# Antibody substitutions against an HNH nuclease domain-containing protein

Target, an HNH nuclease domain-containing protein: MAKSRRAKACDISQAVKAKVWERDQHRCIFCGSAVNVMPNAHVVPASDGGMGIEENIITACTRLAENDCHFRFDNGTKEERAAMYAQARAHLKQFYPNLENIEVRYKKYRF

Starting Fv, with heavy (HC) and light (LC) chains each numbered sequentially: VH: QVQLKQSGPGLVQPGGSLSITCTVSGFSLTEYNIHWVRQSPGKGLEWLGVIYFFGYKNYNTPFTSRLSINKDNSKSQVFFKMNSLQSNDTAIYYCARFDFFPPFPTDYWGQGTLVTVSA VL: DIQMTQSPVILSVSPGERVSFSCRASQSIRRFLHWYQQRTNGSPRLLIKYASELESGIPSRFSGSGSGTDFTLSINSVESEDIADYYCQQFLTYKLTFGAGTKLELK

The predicted pose of the binder on its target:
Amino acid sequence: MAKSRRAKACDISQAVKAKVWERDQHRCIFCGSAVNVMPNAHVVPASDGGMGIEENIITACTRLAENDCHFRFDNGTKEERAAMYAQARAHLKQFYPNLENIEVRYKKYRF
Amino acid sequence: QVQLKQSGPGLVQPGGSLSITCTVSGFSLTEYNIHWVRQSPGKGLEWLGVIYFFGYKNYNTPFTSRLSINKDNSKSQVFFKMNSLQSNDTAIYYCARFDFFPPFPTDYWGQGTLVTVSA
Amino acid sequence: DIQMTQSPVILSVSPGERVSFSCRASQSIRRFLHWYQQRTNGSPRLLIKYASELESGIPSRFSGSGSGTDFTLSINSVESEDIADYYCQQFLTYKLTFGAGTKLELK
Repeated sequence: MAKSRRAKACDISQAVKAKVWERDQHRCIFCGSAVNVMPNAHVVPASDGGMGIEENIITACTRLAENDCHFRFDNGTKEERAAMYAQARAHLKQFYPNLENIEVRYKKYRF
Repeated sequence: QVQLKQSGPGLVQPGGSLSITCTVSGFSLTEYNIHWVRQSPGKGLEWLGVIYFFGYKNYNTPFTSRLSINKDNSKSQVFFKMNSLQSNDTAIYYCARFDFFPPFPTDYWGQGTLVTVSA
Repeated sequence: DIQMTQSPVILSVSPGERVSFSCRASQSIRRFLHWYQQRTNGSPRLLIKYASELESGIPSRFSGSGSGTDFTLSINSVESEDIADYYCQQFLTYKLTFGAGTKLELK
């Protein structure tokens, strides 16, 4: 079945995963682990329309890792999520200096 | 300039407790992880644990029952506490900031705190 | 845990000689290895990053090579200021481990 346009925009292509992987040096940006990590964490969540573009995707360790930073980033305490979001934005800004001008949310209607 | 400054040396009796304060400057504890490493004649350099910028902690397995690392971001302080010290815990204890990521991976170490456990 | 084995324990050389320090990991750590220098009464000082990248401010006589399990630090012409202990450290995971070190001394 074909996905909706929103769902497709929020999916992460293999090309984006590859670029994010090399950008992040094969490591979780939060804890530094190089094992049990994936380049598939949305900074603006897909549930909020966060697109699968490199400016919105980071590498984080998975639930197979002791820290499970991807899970904490999505589901941690308010304080943890705020700190991790700020770090993710700072990380991305090193690579995309105009990050604030880049639309990362899917918009159904464009003018 | 990044600095990590540790509280002074300690003399601890067997079974006693150790507390070290690591005060950082030139960066925010909300942005960087702080690691603890000790150096002893018996075991050389030994990683003890980390407190992450977001507050989570990992401890090396032998120390999980007696080590506690906490921080106060507003005071730029990290607190290292270890209980039940014995003679083989005599070591120099370091706090450190390890930057493993591009563009400029590097390290910053505290000056070390000599801790002696007297028999 | 990943064990790091350094050899030899002591290197005794004359000034101007080339020396090599060996570090072996108990499993592949790819290139996630740092080399440190520690002088008497000093904290460890980062020399070589990611097995082969020279840290800023470190003299070019230092170099590193290797990947996987076998790593080498080299000084191509030893100077008296190089008297120190040298350590390797793996950082494949958050749980860091260090080699036991190699002492460099001059004759």

All structures and binding effects here are computed rather than measured, and may be mistaken.

## CDR-H2 and neighbouring loops

HC Tyr52 lies against target Cys31 and hydrogen-bonds to target Asn67, while HC Phe54 rests on target Met84. Does changing HC tyrosine 52 to asparagine and HC phenylalanine 54 to methionine push predicted affinity up or down?

Down, by a large margin. No reliable complex emerges. Removing two aromatic rings may cost too much packing, though their separate effects are unknown.

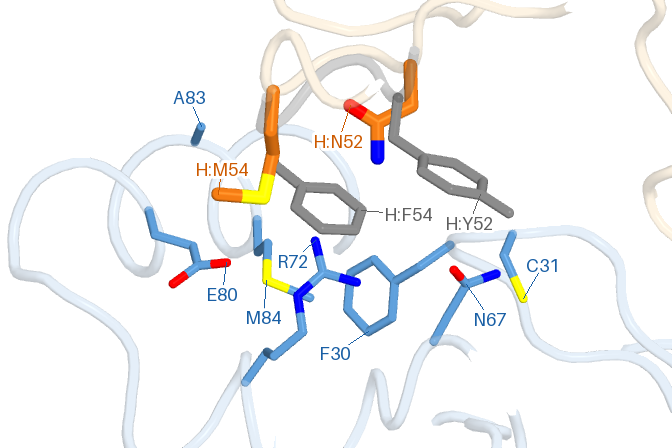
HC tyrosine 52 to asparagine and phenylalanine 54 to methionine near target Cys31, Asn67 and Met84, with old side chains gray, new ones orange and target residues blue. Each close-up shows one of several predicted models, with close polar atoms joined by dashes; the text follows the consensus of the predictions, so the two can differ.

HC Pro102 contacts target Gln25. LC Leu92 touches target Val35 and shares a backbone hydrogen bond with target Ala34. Does modelled binding get worse or better with HC proline 102 to alanine and LC leucine 92 to isoleucine?

Much worse, most likely. The placement becomes uncertain. Losing proline could loosen CDR-H3, or isoleucine's branching near the backbone could disturb the hydrogen bond.

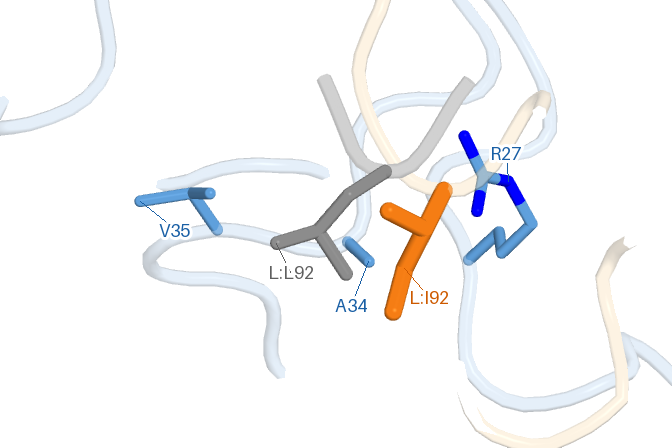
LC leucine 92 to isoleucine beside target Arg27, Ala34 and Val35.

HC Phe53 nestles among target Phe30, Ala83, Met84 and Gln87, and LC Thr93 touches target Val35. Where do HC phenylalanine 53 to aspartate and LC threonine 93 to serine leave predicted binding relative to the reference, the best design so far?

Far behind the reference. No dependable binding mode appears. Burying a charge in a largely nonpolar patch is the likelier problem, although serine may contribute.

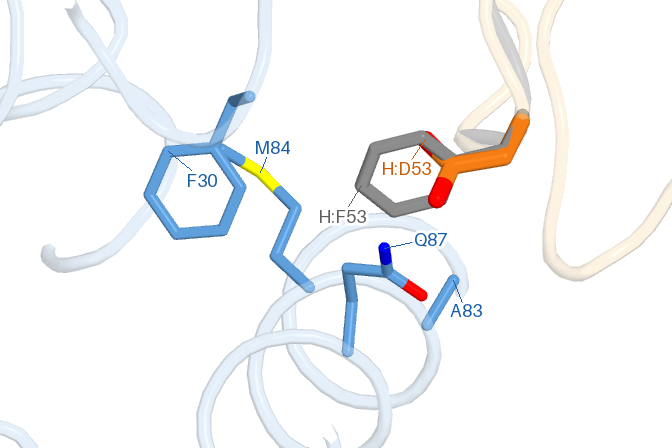
HC phenylalanine 53 to aspartate, overlaid on the reference pose near target Phe30, Ala83, Met84 and Gln87.

HC Phe53 occupies that same patch, while LC Tyr50 only grazes target Arg27. Is predicted binding lost with HC phenylalanine 53 to leucine and LC tyrosine 50 to histidine?

No, it is roughly preserved. HC Leu53 keeps target Ala83 and Gln87 but loses Phe30 and Met84, and HC Tyr56 drops its hydrogen bond to target Arg72. A new bond from LC His50 to target Gln25 may compensate. The reference stays.

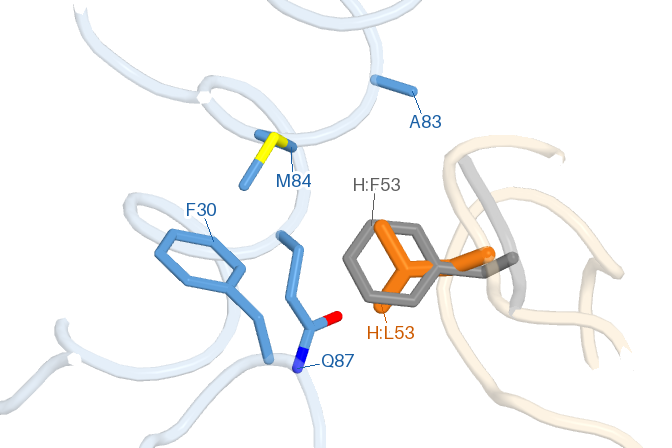
HC phenylalanine 53 to leucine among target Phe30, Ala83, Met84 and Gln87.

HC Asn33 hydrogen-bonds to the backbone of target Phe30, and HC Phe54 covers target Met84. Would HC asparagine 33 to phenylalanine and HC phenylalanine 54 to tryptophan move expected affinity up or down?

Sharply down. The binder cannot be placed convincingly. Phenylalanine cannot make asparagine's hydrogen bond, and either larger ring could crowd the interface.

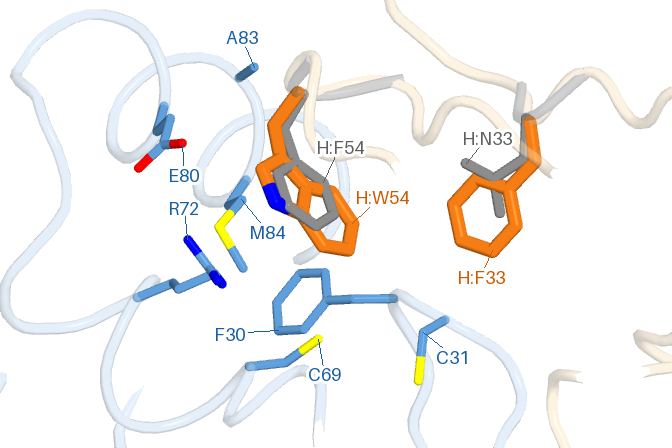
HC asparagine 33 to phenylalanine and phenylalanine 54 to tryptophan, overlaid on the reference pose near target Phe30, Cys31 and Met84.

LC Phe32 leans on target Arg27 and Ala34, and HC Phe53 fills the patch by target Phe30. Is predicted binding worse or better with HC phenylalanine 53 to leucine and LC phenylalanine 32 to tyrosine?

Far worse, most likely, with no trustworthy complex. Leucine was tolerated earlier, so suspicion falls on the added hydroxyl of LC Tyr32. However, that earlier variant also had LC His50, which may have masked a cost.

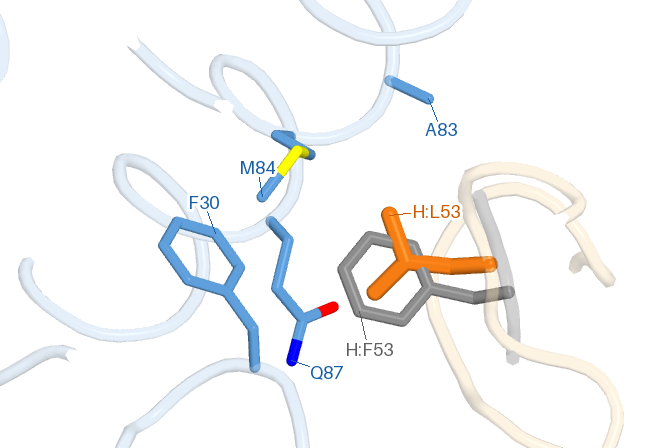
HC phenylalanine 53 to leucine beside target Phe30, Ala83, Met84 and Gln87.

## CDR-L1, CDR-L3 and their HC partners

HC Glu31 brushes target Gln87, while LC Tyr94 lies against target Glu66 and hydrogen-bonds to it. Where does modelled binding stand after HC glutamate 31 to aspartate and LC tyrosine 94 to histidine?

Far behind the reference. The docking is unresolved. Histidine may fit this spot poorly, but nothing separates its effect from aspartate's.

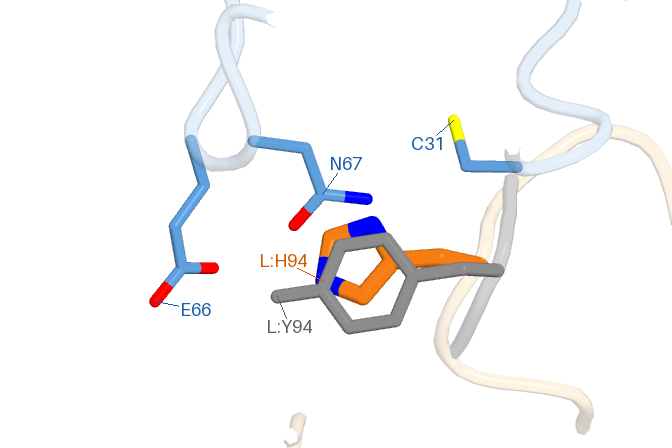
LC tyrosine 94 to histidine, overlaid on the reference pose near target Cys31, Glu66 and Asn67.

HC Phe53 sits between target Phe30 and the helix carrying Met84, and LC Tyr94 engages target Glu66. Is predicted binding lost with HC phenylalanine 53 to tryptophan and LC tyrosine 94 to threonine?

Yes, it declines steeply, leaving no credible arrangement. Tryptophan may overfill the patch, or threonine may be too short to find a polar partner.

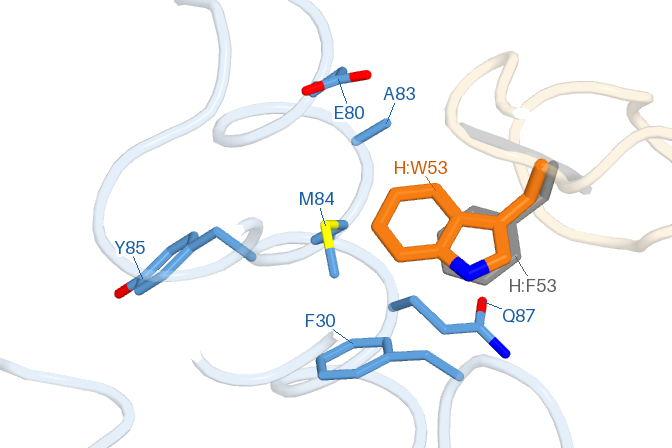
HC phenylalanine 53 to tryptophan, overlaid on the reference pose near target Phe30, Ala83, Met84 and Gln87.

HC Phe54 contacts target Met84, and LC Phe32 contacts target Arg27 and Ala34. Do HC phenylalanine 54 to glutamine and LC phenylalanine 32 to leucine send computed affinity up or down?

A long way down. The complex is again ill defined. Every replacement at either position accompanies a large predicted loss, suggesting that phenylalanine's shape matters, though none is tested alone.

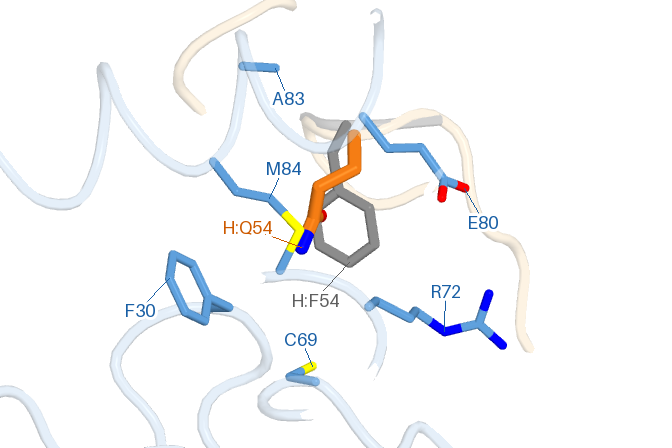
HC phenylalanine 54 to glutamine, overlaid on the reference pose near target Phe30, Arg72 and Met84.

HC Phe101 rests on target Arg27 and Ile29, and LC Leu92 meets target Ala34 and Val35. Does predicted binding worsen or improve with HC phenylalanine 101 to leucine and LC leucine 92 to arginine?

Most likely neither, so the reference stays. Both new residues keep those contacts, probably because their aliphatic portions suffice. HC Phe100 gains a backbone hydrogen bond to target Arg27, and LC Arg30 settles against target His26, but HC Asn33 and LC Tyr94 lose their hydrogen bonds.

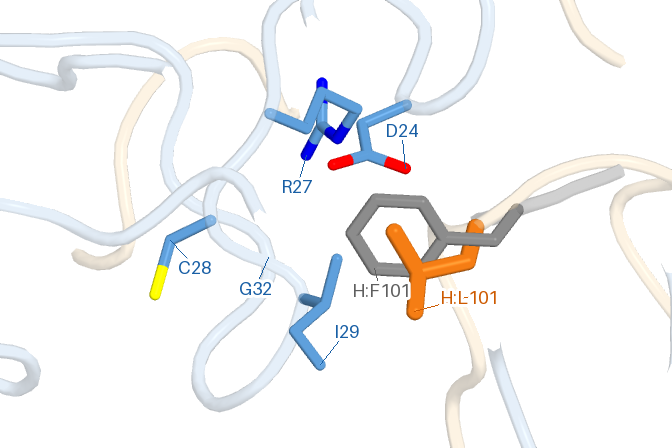
HC phenylalanine 101 to leucine near target Arg27, Cys28 and Ile29.

LC Arg30 skims target His26 and Ala34, while LC Tyr94 bonds to target Glu66. Where do LC arginine 30 to glutamate and LC tyrosine 94 to asparagine put predicted binding?

Far ahead of the reference, and both substitutions are carried forward. LC Asn94 contacts target Ser33 and hydrogen-bonds to its backbone. HC Phe100 gains packing against target Arg27, while HC Tyr56 loses its bond to target Arg72. LC Glu30 hardly touches target His26, but may ease repulsion near target Arg27. A small amide may suit the loop, though either substitution could account for the gain.

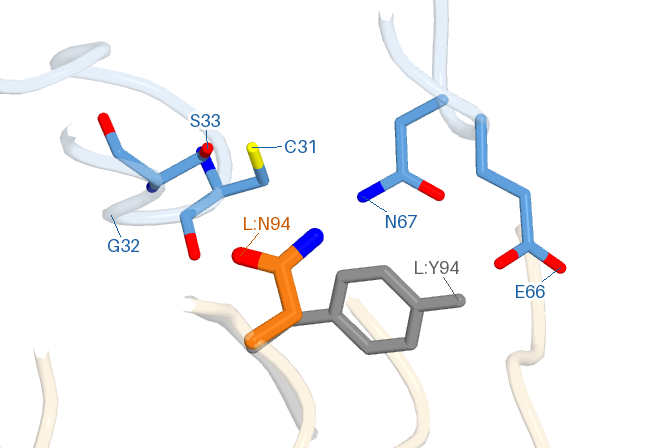
LC tyrosine 94 to asparagine near target Ser33, Glu66 and Asn67.

HC Glu31 has little contact with target Gln87. LC Leu92 touches target Val35 and bonds to the backbone of target Ala34. Is predicted binding lost with HC glutamate 31 to serine and LC leucine 92 to tyrosine?

No, it is gained, and this pair joins the reference. LC Tyr92 keeps both interactions and adds packing on target Ala34, while HC Ser31 remains peripheral. HC Phe101 loses contact with target Cys28. Broader coverage by tyrosine is a plausible cause, but serine may share the credit.

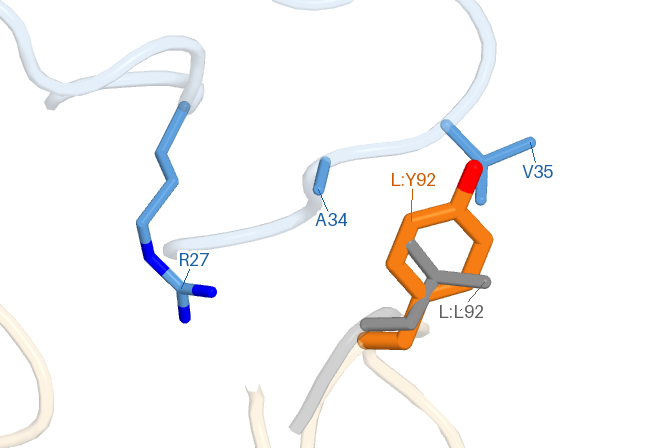
LC leucine 92 to tyrosine beside target Arg27, Ala34 and Val35.

HC Tyr52 contacts target Cys31 and bonds to target Asn67. LC Asn94 now only skims target Cys31, Ser33 and Asn67. Do HC tyrosine 52 to leucine and LC asparagine 94 to glutamine push predicted affinity up or down?

Neither direction, it seems, and the reference holds. HC Leu52 keeps the packing without the hydrogen bond, LC Gln94 bonds to target Asn67 instead, and HC Phe54 reaches target Arg72. Given the earlier asparagine result, nonpolar bulk may be what matters at HC 52.

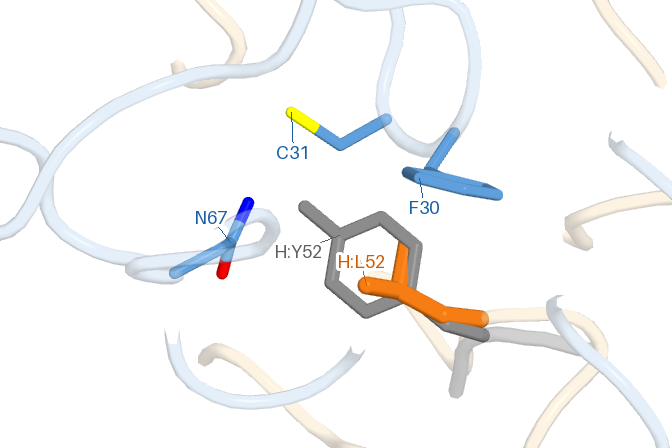
HC tyrosine 52 to leucine near target Phe30, Cys31 and Asn67.

## CDR-H3 and the surrounding contacts

HC Ser31 grazes target Gln87, and HC Phe101 now spans target Asp24, Arg27, Ile29 and His91. Is modelled binding worse or better with HC serine 31 to tyrosine and HC phenylalanine 101 to arginine?

Probably neither, and neither is kept. HC Tyr31 leans on target Gln87, while HC Arg101 bonds to that glutamine and lies against target Ile29 and Phe30. Target Arg27 gains a backbone hydrogen bond from HC Phe100 and, with target Gln25, packing from HC Phe104. These gains may simply balance the lost ring.

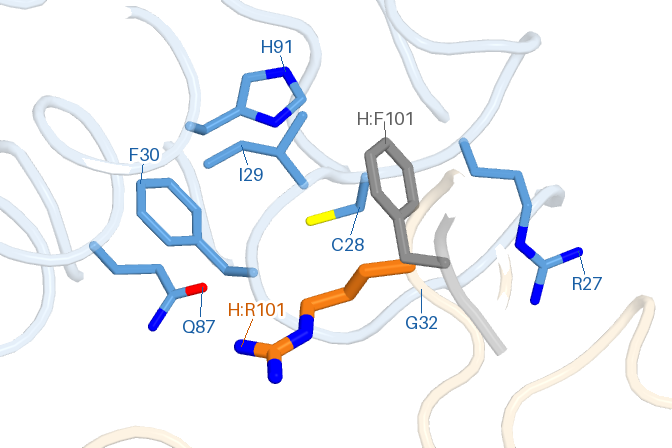
HC phenylalanine 101 to arginine near target Arg27, Ile29, Phe30 and Gln87.

HC Pro103 scarcely reaches target Gln94. LC Phe91 lies against target Arg27 and hydrogen-bonds to it through its own backbone. Where does predicted binding stand with HC proline 103 to phenylalanine and LC phenylalanine 91 to aspartate?

Ahead of the reference, so both are carried forward. HC Phe103 packs against target Gln94 and Phe95, and LC Asp91 keeps the backbone bond while adding a salt bridge to target Arg27. Both the extra helix coverage and the charge pairing could help.

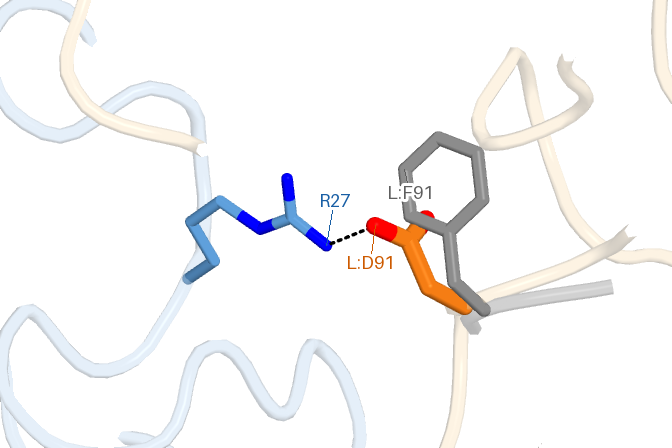
LC phenylalanine 91 to aspartate beside target Arg27.

HC Phe53 still contacts target Phe30, Ala83, Met84 and Gln87, while LC Thr93 only brushes target Val35. Is predicted binding lost with HC phenylalanine 53 to tyrosine and LC threonine 93 to tyrosine?

Yes, it declines, and the reference stays. LC Tyr93 covers target Val35 and bonds to target Glu66, and HC Phe54 reaches target Phe30. However, HC Tyr53 loses target Met84, and HC Asn33 loses its bond to the target backbone. The hydroxyl at HC 53 may unsettle this nonpolar patch, although either tyrosine could be responsible.

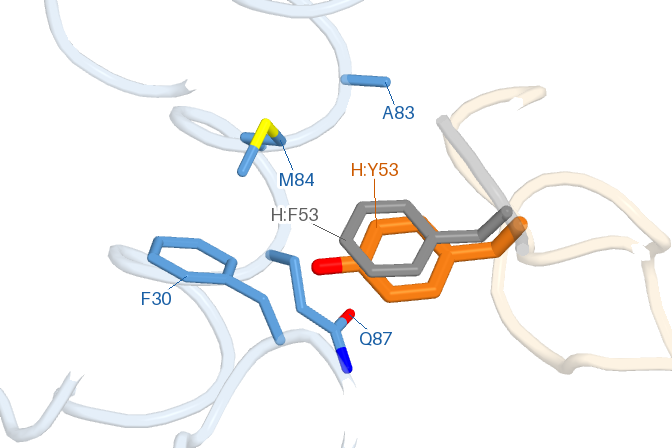
HC phenylalanine 53 to tyrosine among target Phe30, Ala83, Met84 and Gln87.

HC Phe100 lies along target Arg27, Ile29, Cys31 and Gly32, and HC Phe103 rests on target Gln94 and Phe95. Do HC phenylalanine 100 to tryptophan and HC phenylalanine 103 to tryptophan move expected affinity up or down?

Apparently neither direction, so the phenylalanines stay. HC Trp100 and HC Phe54 both add contact with target Phe30, while HC Trp103 adds target His91 and a hydrogen bond to target Gln94. The contacts do not explain why no predicted gain follows.

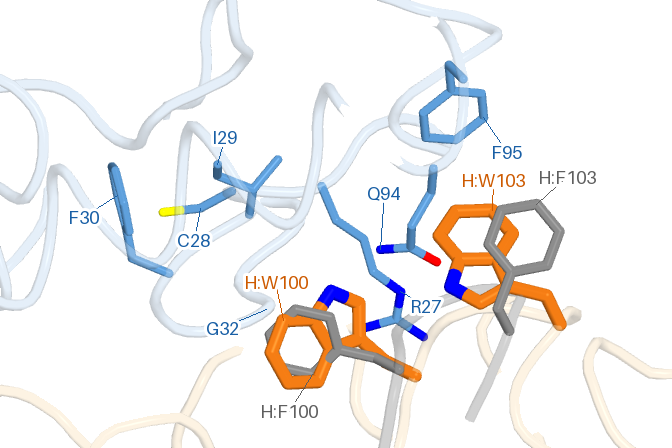
HC phenylalanines 100 and 103 to tryptophan near target Arg27, Ile29, Phe30, Gln94 and Phe95.

## The whole interface

The best design carries HC Ser31 and Phe103 with LC Glu30, Asp91, Tyr92 and Asn94. It is confidently modelled and predicted to bind far better than the start.

Its sequence: VH: QVQLKQSGPGLVQPGGSLSITCTVSGFSLTSYNIHWVRQSPGKGLEWLGVIYFFGYKNYNTPFTSRLSINKDNSKSQVFFKMNSLQSNDTAIYYCARFDFFPFFPTDYWGQGTLVTVSA VL: DIQMTQSPVILSVSPGERVSFSCRASQSIERFLHWYQQRTNGSPRLLIKYASELESGIPSRFSGSGSGTDFTLSINSVESEDIADYYCQQDYTNKLTFGAGTKLELK

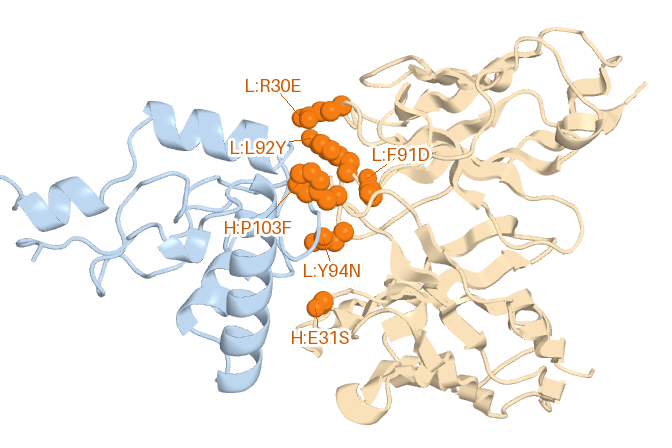
The whole final complex, with the target pale blue, the binder pale orange and side chains differing from the start as orange spheres.

The predictions favor surrounding the target loop from Arg27 to Val35 with aromatic packing and a few polar anchors. Target Arg27 suits an acidic partner, LC Asp91, alongside the rings of LC Phe32 and HC Phe100 and a hydrogen bond from LC Tyr50. HC Asn33 bonds to the backbone of target Phe30, and LC Tyr92 pairs with the backbone of target Ala34 while covering Val35.

On the target's helices, they favor phenylalanine at HC 53 and 54 around Met84, and an aromatic at HC 103 against Gln94 and Phe95. HC 52 appears to need nonpolar bulk by target Cys31 and Asn67. LC 94 does well with an amide, and HC 101 tolerates leucine or arginine.

They argue against charge or extra bulk at HC 53, a large ring at HC 33, and replacing HC Phe54 or LC Phe32. Because every step pairs two substitutions, these preferences remain inferences, and added contacts alone do not guarantee better predicted binding.